Scientist: The target is a phage protein from bacteria, possibly a single domain of it, and the site is a largely helical surface.

Target sequence: MELHELVIEMKLLERRLTLYEEKYGILSEDFYEALMAGKLSRFDEYDETRTDFTRWKGIYETWKRRKKEYDQKLKQQEITEVLRFQPAY

Starting minibinder: SRAELVAEARADLEEFEQVALERFKDTPFLDHLAALFQLAIMYVEVLEENPEADGVVINRIEEDPDDTPEAEEFKRELLEKLRRHVERIRAAR

Computed backbone of the complex, before any changes:
């Protein structure tokens, strides 16, 4: 997968993460830590939070995997070789 | 109109998402599937503003090596639905 494709996907994921962060008033990392620690299980009885938290968790985990992939690819390549630029002549 | 086609696609994908979330409830695949549906919906939303947007996000849906055959079938159906919606949205002028 090309580096610019990872950037596009990660920015889409970040838009959705921002949606949940603004809705629930906590950053995704802190939400995820609380969720994985079992601190949020009471919210499973509400349809809205059950659905949202499932979506939010999945999006955050996907973002982390893509960030790791991006970091690995950038380390292996020169930034001048991967920038998307086509001069107009 | 393109906005109407995007709204139709979003509704169709959200209905299909709810089926998947219920069917795969309590499975290790639930979170991955939820993310895939949200990526598909976000792609459709981007097409409203930029009908030439790259479909790269959708190709990523097929890359998880841990899928069961049932999860893979759901992913294939999602891709078919999305492809049909994308073609309609891009053709709207």
């Amino acid at each position: 997968m090309e580096l610019h494709e990872l950037v596009i996907e990660m920015k889409l994921l970040e838009r959705r993460l921002t949606l949940y962060e603004e809705k629930y008033g906590i950053l995704s990392e802190d939400f995820y830590e609380a969720l994985m620690a079992g601190k949020l299980s009471r919210f499973d009885e509400y349809d809205e939070t059950r659905t949202d938290f499932t979506r939010w968790k999945g999006i955050y985990e996907t973002w982390k995997r893509r960030k790791k992939e991006y970091d690995q690819k950038l380390k292996q390549q020169e930034i001048t070789e991967v920038l998307r630029f086509q001069p107009a002549y | 109109s393109r906005a109407e086609l995007v709204a139709e696609a979003r509704a169709d994908l959200e209905e299909f998402e709810q089926v998947a979330l219920e069917r795969f409830k309590d499975t290790p695949f639930l979170d991955h599937l939820a993310a895939l549906f949200q990526l598909a919906i976000m792609y459709v939303e981007v097409l409203e503003e930029n009908p030439e947007a790259d479909g790269v996000v959708i190709n990523r849906i097929e890359e998880d090596p841990d899928d069961t055959p049932e999860a893979e079938e759901f992913k294939r159906e999602l891709l078919e639905k999305l492809r049909r919606h994308v073609e309609r949205i891009r053709a709207a002028r």

How do they fit together?

Colleague: All structures and binding effects here are inferred by computation, not observed. The binder's second helix lies across the target's Leu12, Leu13, Arg16 and the stretch from Thr54 to Ile59. Its third helix reaches target Met1, Glu5 and Glu9.

Scientist: What does binder mutation Arg60Leu do, in the third helix?

Colleague: It is predicted to leave the complex about as stable, so the starting design remains the current lead. Arginine forms salt bridges with target Glu9 and Glu69 but sits near the like-charged Arg66. Leucine keeps the packing against Met1 and Glu9, and the lost attraction and repulsion may roughly cancel.

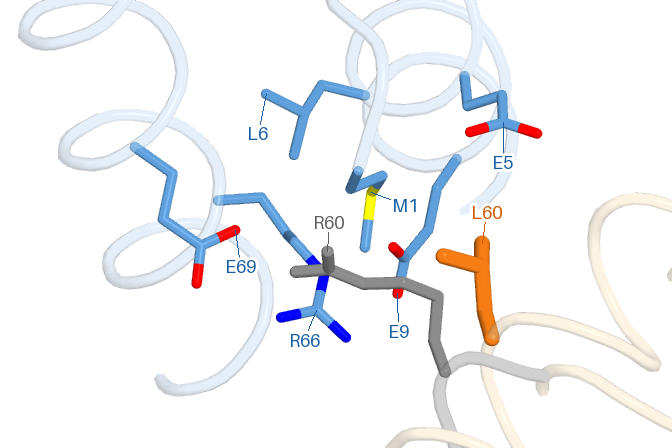
Arg60Leu near target Met1, Glu9, Arg66 and Glu69, with the old side chain gray, the new one orange and target residues blue. These views use one predicted model apiece and draw its polar contacts as dashes; the text follows the consensus of the predictions, so the two can differ.

Scientist: And Arg60Glu?

Colleague: That is predicted to destabilize the complex, and the candidate has no reliable modelled placement. Since neutral leucine is tolerated, the likely problem is a negative charge facing target Glu9 and Glu69.

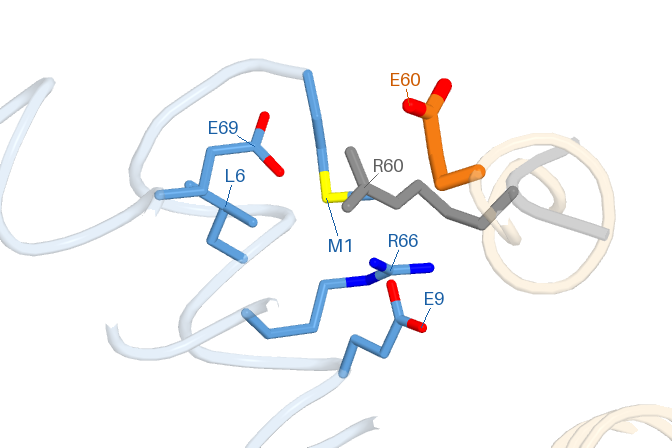
Arg60Glu with target Glu9, Arg66 and Glu69.

Scientist: What about Leu39Gln, in the binder's second helix?

Colleague: The prediction is a less stable complex. Leucine rests against target Leu13, and a polar amide probably suits that hydrophobic neighbor poorly, though the new arrangement is too uncertain to read.

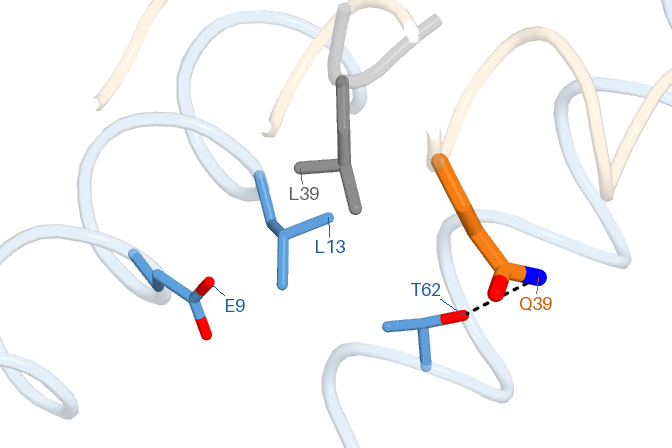
Leu39Gln near target Glu9, Leu13 and Thr62.

Scientist: How does Asp54Glu fare, in the third helix?

Colleague: It is predicted to stabilize the complex greatly and becomes the current lead. The aspartate lies near target Glu5, whereas the longer glutamate has no persistent target contact, perhaps letting its charge swing away. Elsewhere, binder Leu39 adds packing against target Glu9 and Leu12, and binder Glu49 pairs with target Arg15.

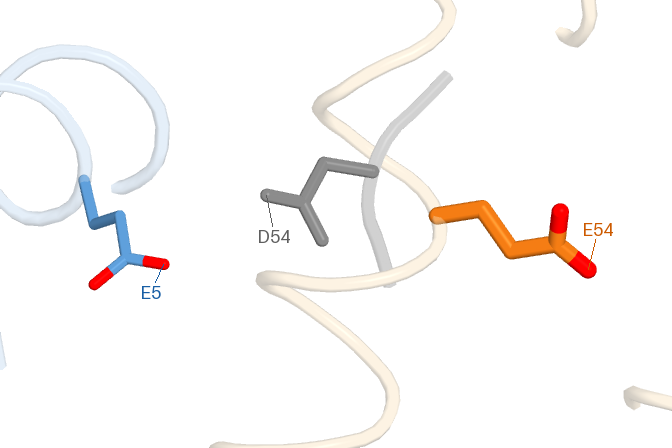
Asp54Glu beside target Glu5.

Scientist: With Glu54 in place, what does Val57Thr do in the same helix?

Colleague: It is predicted to destabilize the complex severely. Valine only grazes target Leu12, and the candidate cannot be placed with confidence. So light a contact hardly explains the loss; possibly the hydroxyl disturbs the binder's own hydrophobic packing.

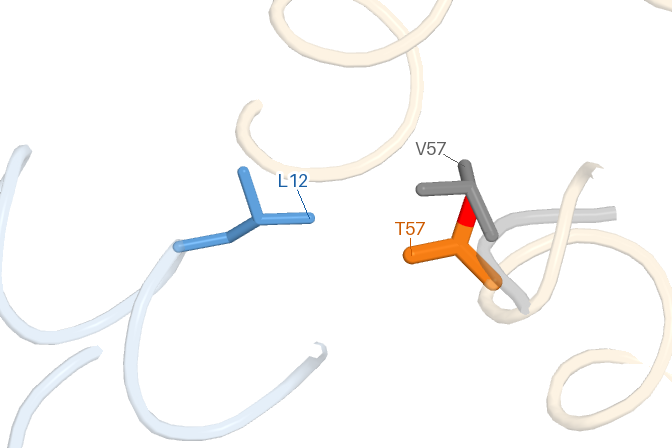
Val57Thr beside target Leu12.

Scientist: What happens with Leu39Phe?

Colleague: The predicted effect is destabilizing. The ring meets the same target residues as leucine, namely Glu9, Leu12 and Leu13, and binder Gln38 even gains a hydrogen bond to target Tyr20. The contacts don't explain the result, but together with the glutamine variant it suggests that both shape and hydrophobicity matter here.

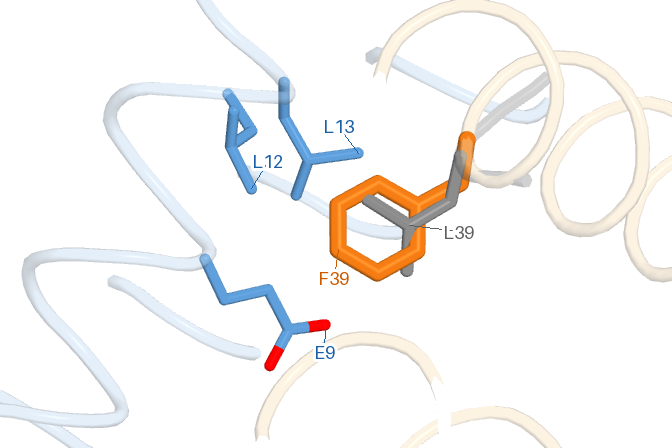
Leu39Phe with target Glu9, Leu12 and Leu13.

Scientist: And Leu21Phe, in the binder's first helix?

Colleague: This mutation is predicted to destabilize the complex. Leucine just brushes target Thr54, while phenylalanine presses against Thr54 and Arg55. Binder Arg60 also loses its salt bridge to target Glu69, so the added bulk may shift how the binder sits.

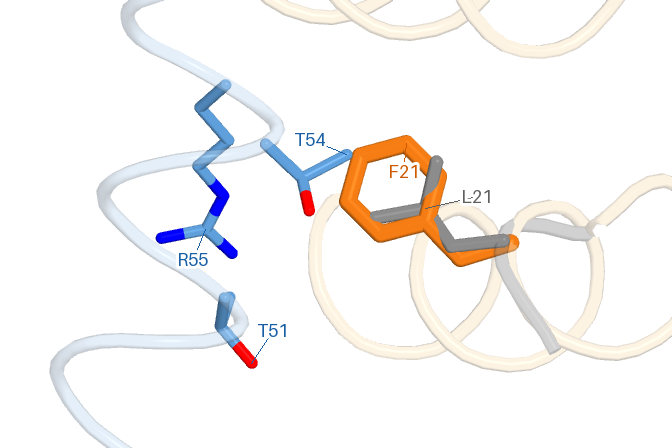
Leu21Phe near target Thr54 and Arg55.

Scientist: What does Asp31Thr bring to the second helix?

Colleague: A large predicted stabilization, making this candidate the current lead. Aspartate bridges to target Lys57 but lies near the acidic Glu61. Threonine gives up both charge interactions and packs against Thr54 and Lys57. Binder Ala34, Ala35 and Met42 gain contacts with target Arg55, Ile59 and Leu13, respectively, although the bridge from binder Arg60 to target Glu69 is lost. Removing the repulsion may let the helix settle more snugly.

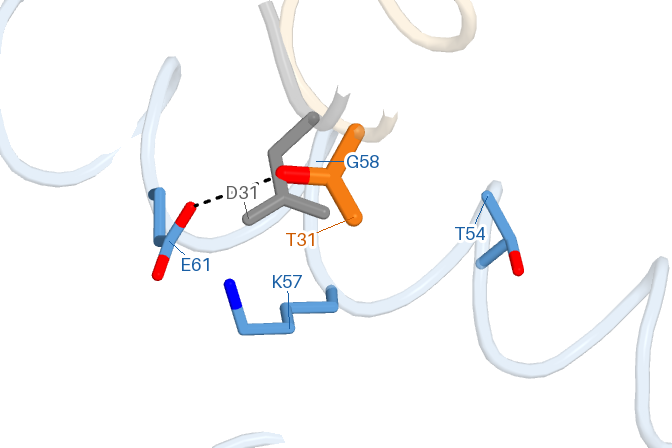
Asp31Thr with target Thr54, Lys57 and Glu61.

Scientist: Building on Glu54 and Thr31, how about Val46His, farther along that helix?

Colleague: The complex is predicted to become less stable. Valine lightly touches target Leu12 and Arg15; histidine packs against Arg15 and hydrogen bonds to it. Meanwhile, binder His32 loses a hydrogen bond to target Arg65, so the local gain may come at a cost elsewhere.

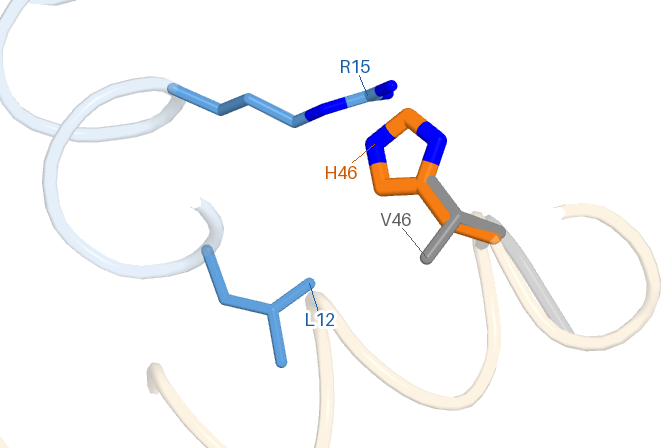
Val46His near target Leu12 and Arg15.

Scientist: What about Met42Tyr, in the middle of that helix?

Colleague: It is predicted to destabilize the complex strongly. Methionine lies against target Leu12, Leu13 and Arg16, and tyrosine trades Leu13 for Arg15. Binder Thr31, His32 and Ala34 lose contacts with target Thr54, Arg65 and Arg55, respectively, suggesting that the rigid ring props the helix out of position.

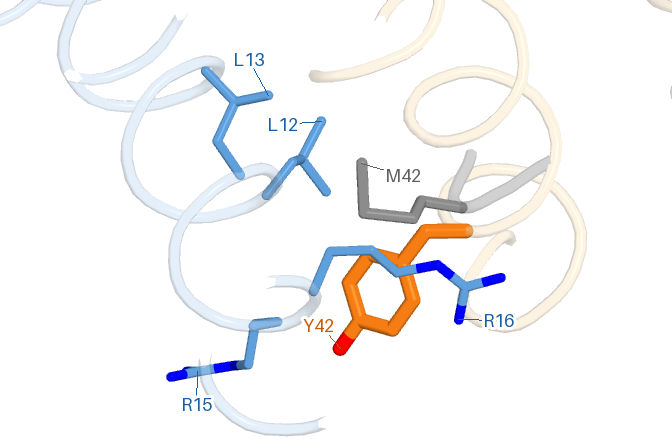
Met42Tyr with target Leu12, Leu13, Arg15 and Arg16.

Scientist: And Met42Ser?

Colleague: Serine is predicted to stabilize the complex, and this becomes the current lead. It gives up target Leu13 but still meets Leu12 and Arg16, and it hydrogen bonds to the Leu12 backbone. Binder Gln38 gains a hydrogen bond to target Tyr20, and binder Glu45 a salt bridge to target Arg15, while binder Thr31, His32 and Ala35 shed some contact. A small side chain plausibly lets this stretch approach more closely.

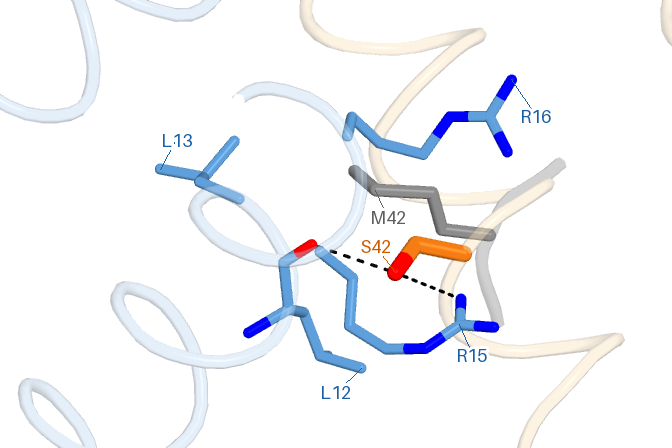
Met42Ser with target Leu12, Leu13, Arg15 and Arg16.

Scientist: With Ser42 added, what does Val57Ile do?

Colleague: It is predicted to destabilize the complex. Isoleucine makes fuller contact with target Leu12 than valine does, but binder Val56 loses touch with target Glu9. Given the threonine result, this position seems sensitive to both size and polarity.

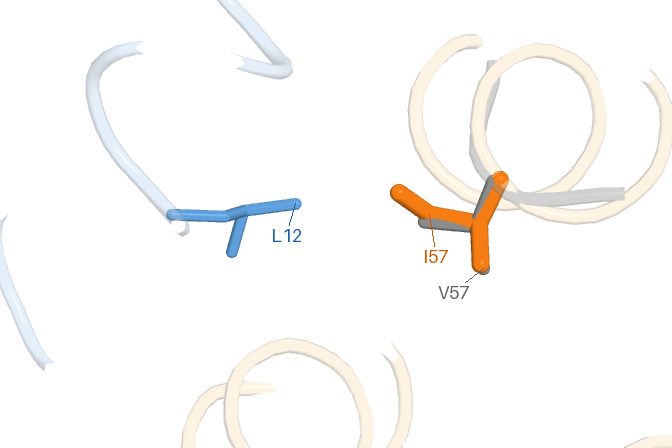
Val57Ile beside target Leu12.

Scientist: How does Gln38Asn turn out, in the second helix?

Colleague: Lower stability is predicted. Glutamine hydrogen bonds to target Arg16 and Tyr20 and packs against Arg16, Arg55 and Ile59. Asparagine keeps Arg16 and Ile59 but loses Tyr20 and Arg55, probably for lack of reach. Binder Ala34 and Ala35 also slip off target Thr54 and Gly58, despite new contacts nearby.

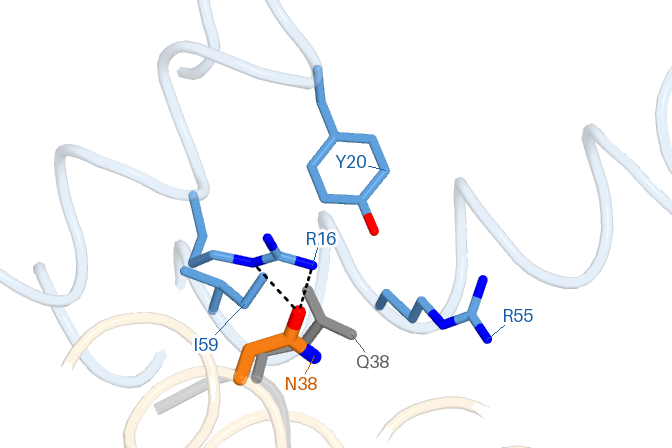
Gln38Asn with target Arg16, Tyr20, Arg55 and Ile59.

Scientist: What about Ala34Gln, a turn earlier?

Colleague: That is predicted to destabilize the complex sharply. Alanine fits against target Thr54 and Arg55, whereas glutamine retains only Thr54. Binder Leu30, Thr31 and Ala35 lose their contacts with target Thr54, Lys57 and Gly58, respectively, as though the longer side chain wedges the helices apart.

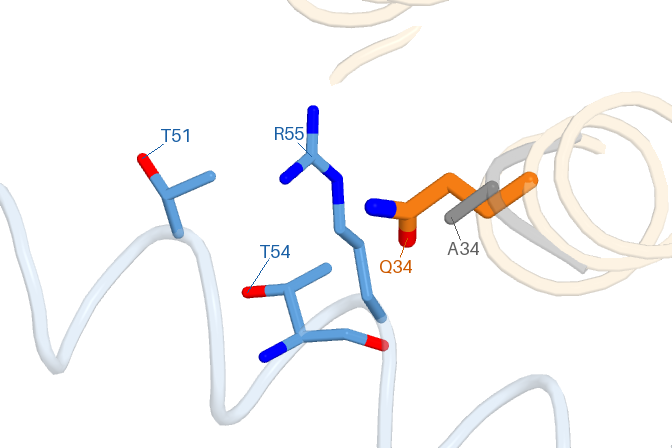
Ala34Gln near target Thr54 and Arg55.

Scientist: And Gln38Asp?

Colleague: The predictions show a large destabilization. Aspartate forms salt bridges with target Arg16 and Arg55 and still touches Ile59, but the Tyr20 hydrogen bond goes, as does binder Ala34's contact with target Thr54. It is short like asparagine, and partly burying its charge may cost more than the bridges return.

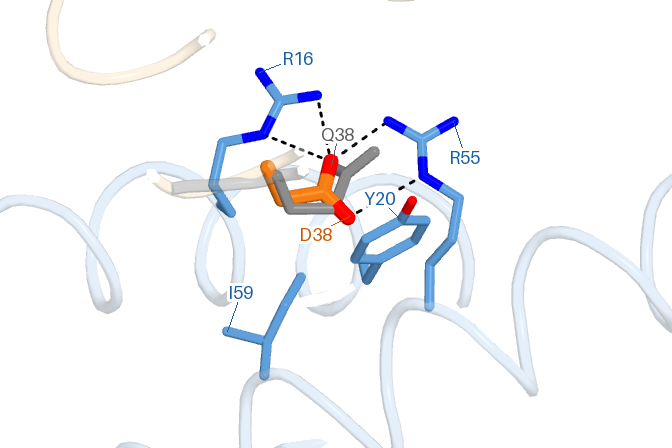
Gln38Asp with target Arg16, Tyr20, Arg55 and Ile59.

Scientist: What does Ala35Ser do, in the same helix?

Colleague: Predicted stability is essentially unchanged, and the current lead stays. Both side chains fit against target Gly58, and serine adds a hydrogen bond to Thr62. Binder Arg60 regains target Glu69 while binder Leu39 loses target Glu9, so the changes may balance.

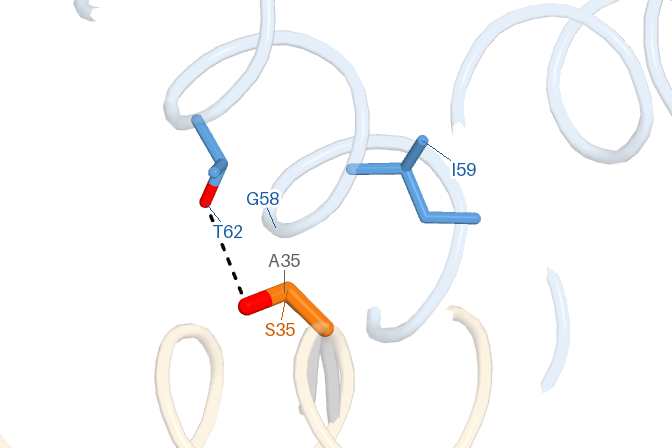
Ala35Ser near target Gly58 and Thr62.

Scientist: And Gln18Arg, in the binder's first helix?

Colleague: It is predicted to neither stabilize nor destabilize the complex appreciably, so it is not kept. Glutamine skims target Thr51 and Arg55, and arginine makes no lasting target contact, suggesting a peripheral position.

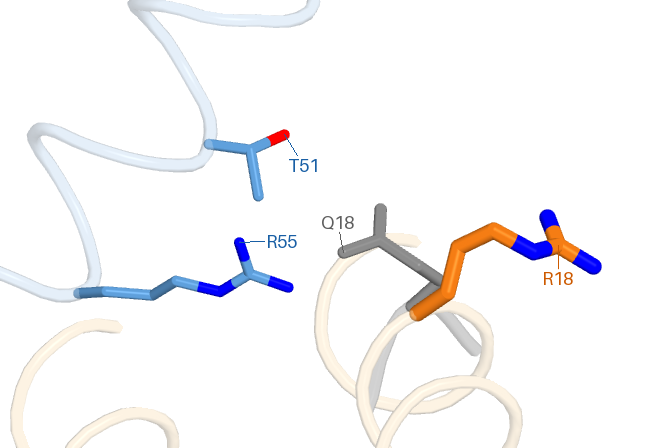
Gln18Arg near target Thr51 and Arg55.

Scientist: Which design comes out best overall?

Colleague: The one carrying Asp54Glu, Asp31Thr and Met42Ser. It is predicted to form a far more stable complex than the starting design, with a confidently modelled interface.

Final sequence: SRAELVAEARADLEEFEQVALERFKDTPFLTHLAALFQLAISYVEVLEENPEAEGVVINRIEEDPDDTPEAEEFKRELLEKLRRHVERIRAAR

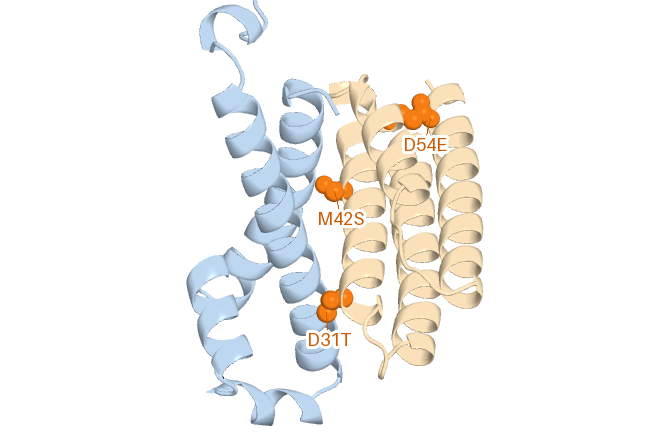
The whole final complex, with the target pale blue, the binder pale orange and the side chains that differ from the start as orange spheres.

Scientist: So what does this target want from a binder?

Colleague: The predictions favor a closely fitted second helix. It needs small residues at binder positions 34 and 35, facing target Thr54, Arg55 and Gly58, and a neutral threonine at 31, against target Lys57. Binder Gln38 has the length to hydrogen bond to target Arg16 and Tyr20, while binder Leu39 covers target Leu12 and Leu13. A small hydroxyl side chain at 42 reaches the target's Leu12 backbone.

Around that core, binder Glu17 pairs with target Arg55, Glu45 with Arg15 and Arg16, and Glu52 with Arg84. Valine is preferred at binder positions 46 and 57, glutamate over aspartate at 54, and either arginine or leucine serves at 60.

The predictions disfavor aromatic rings at binder positions 21, 39, 42 and 46, a long side chain at 34, a shortened one at 38, and polar replacements at 39 and 57. They also disfavor acidic groups held close to target Glu5, Glu9, Glu61 or Glu69. An added hydrogen bond or salt bridge appears worthwhile only when the surrounding fit survives it.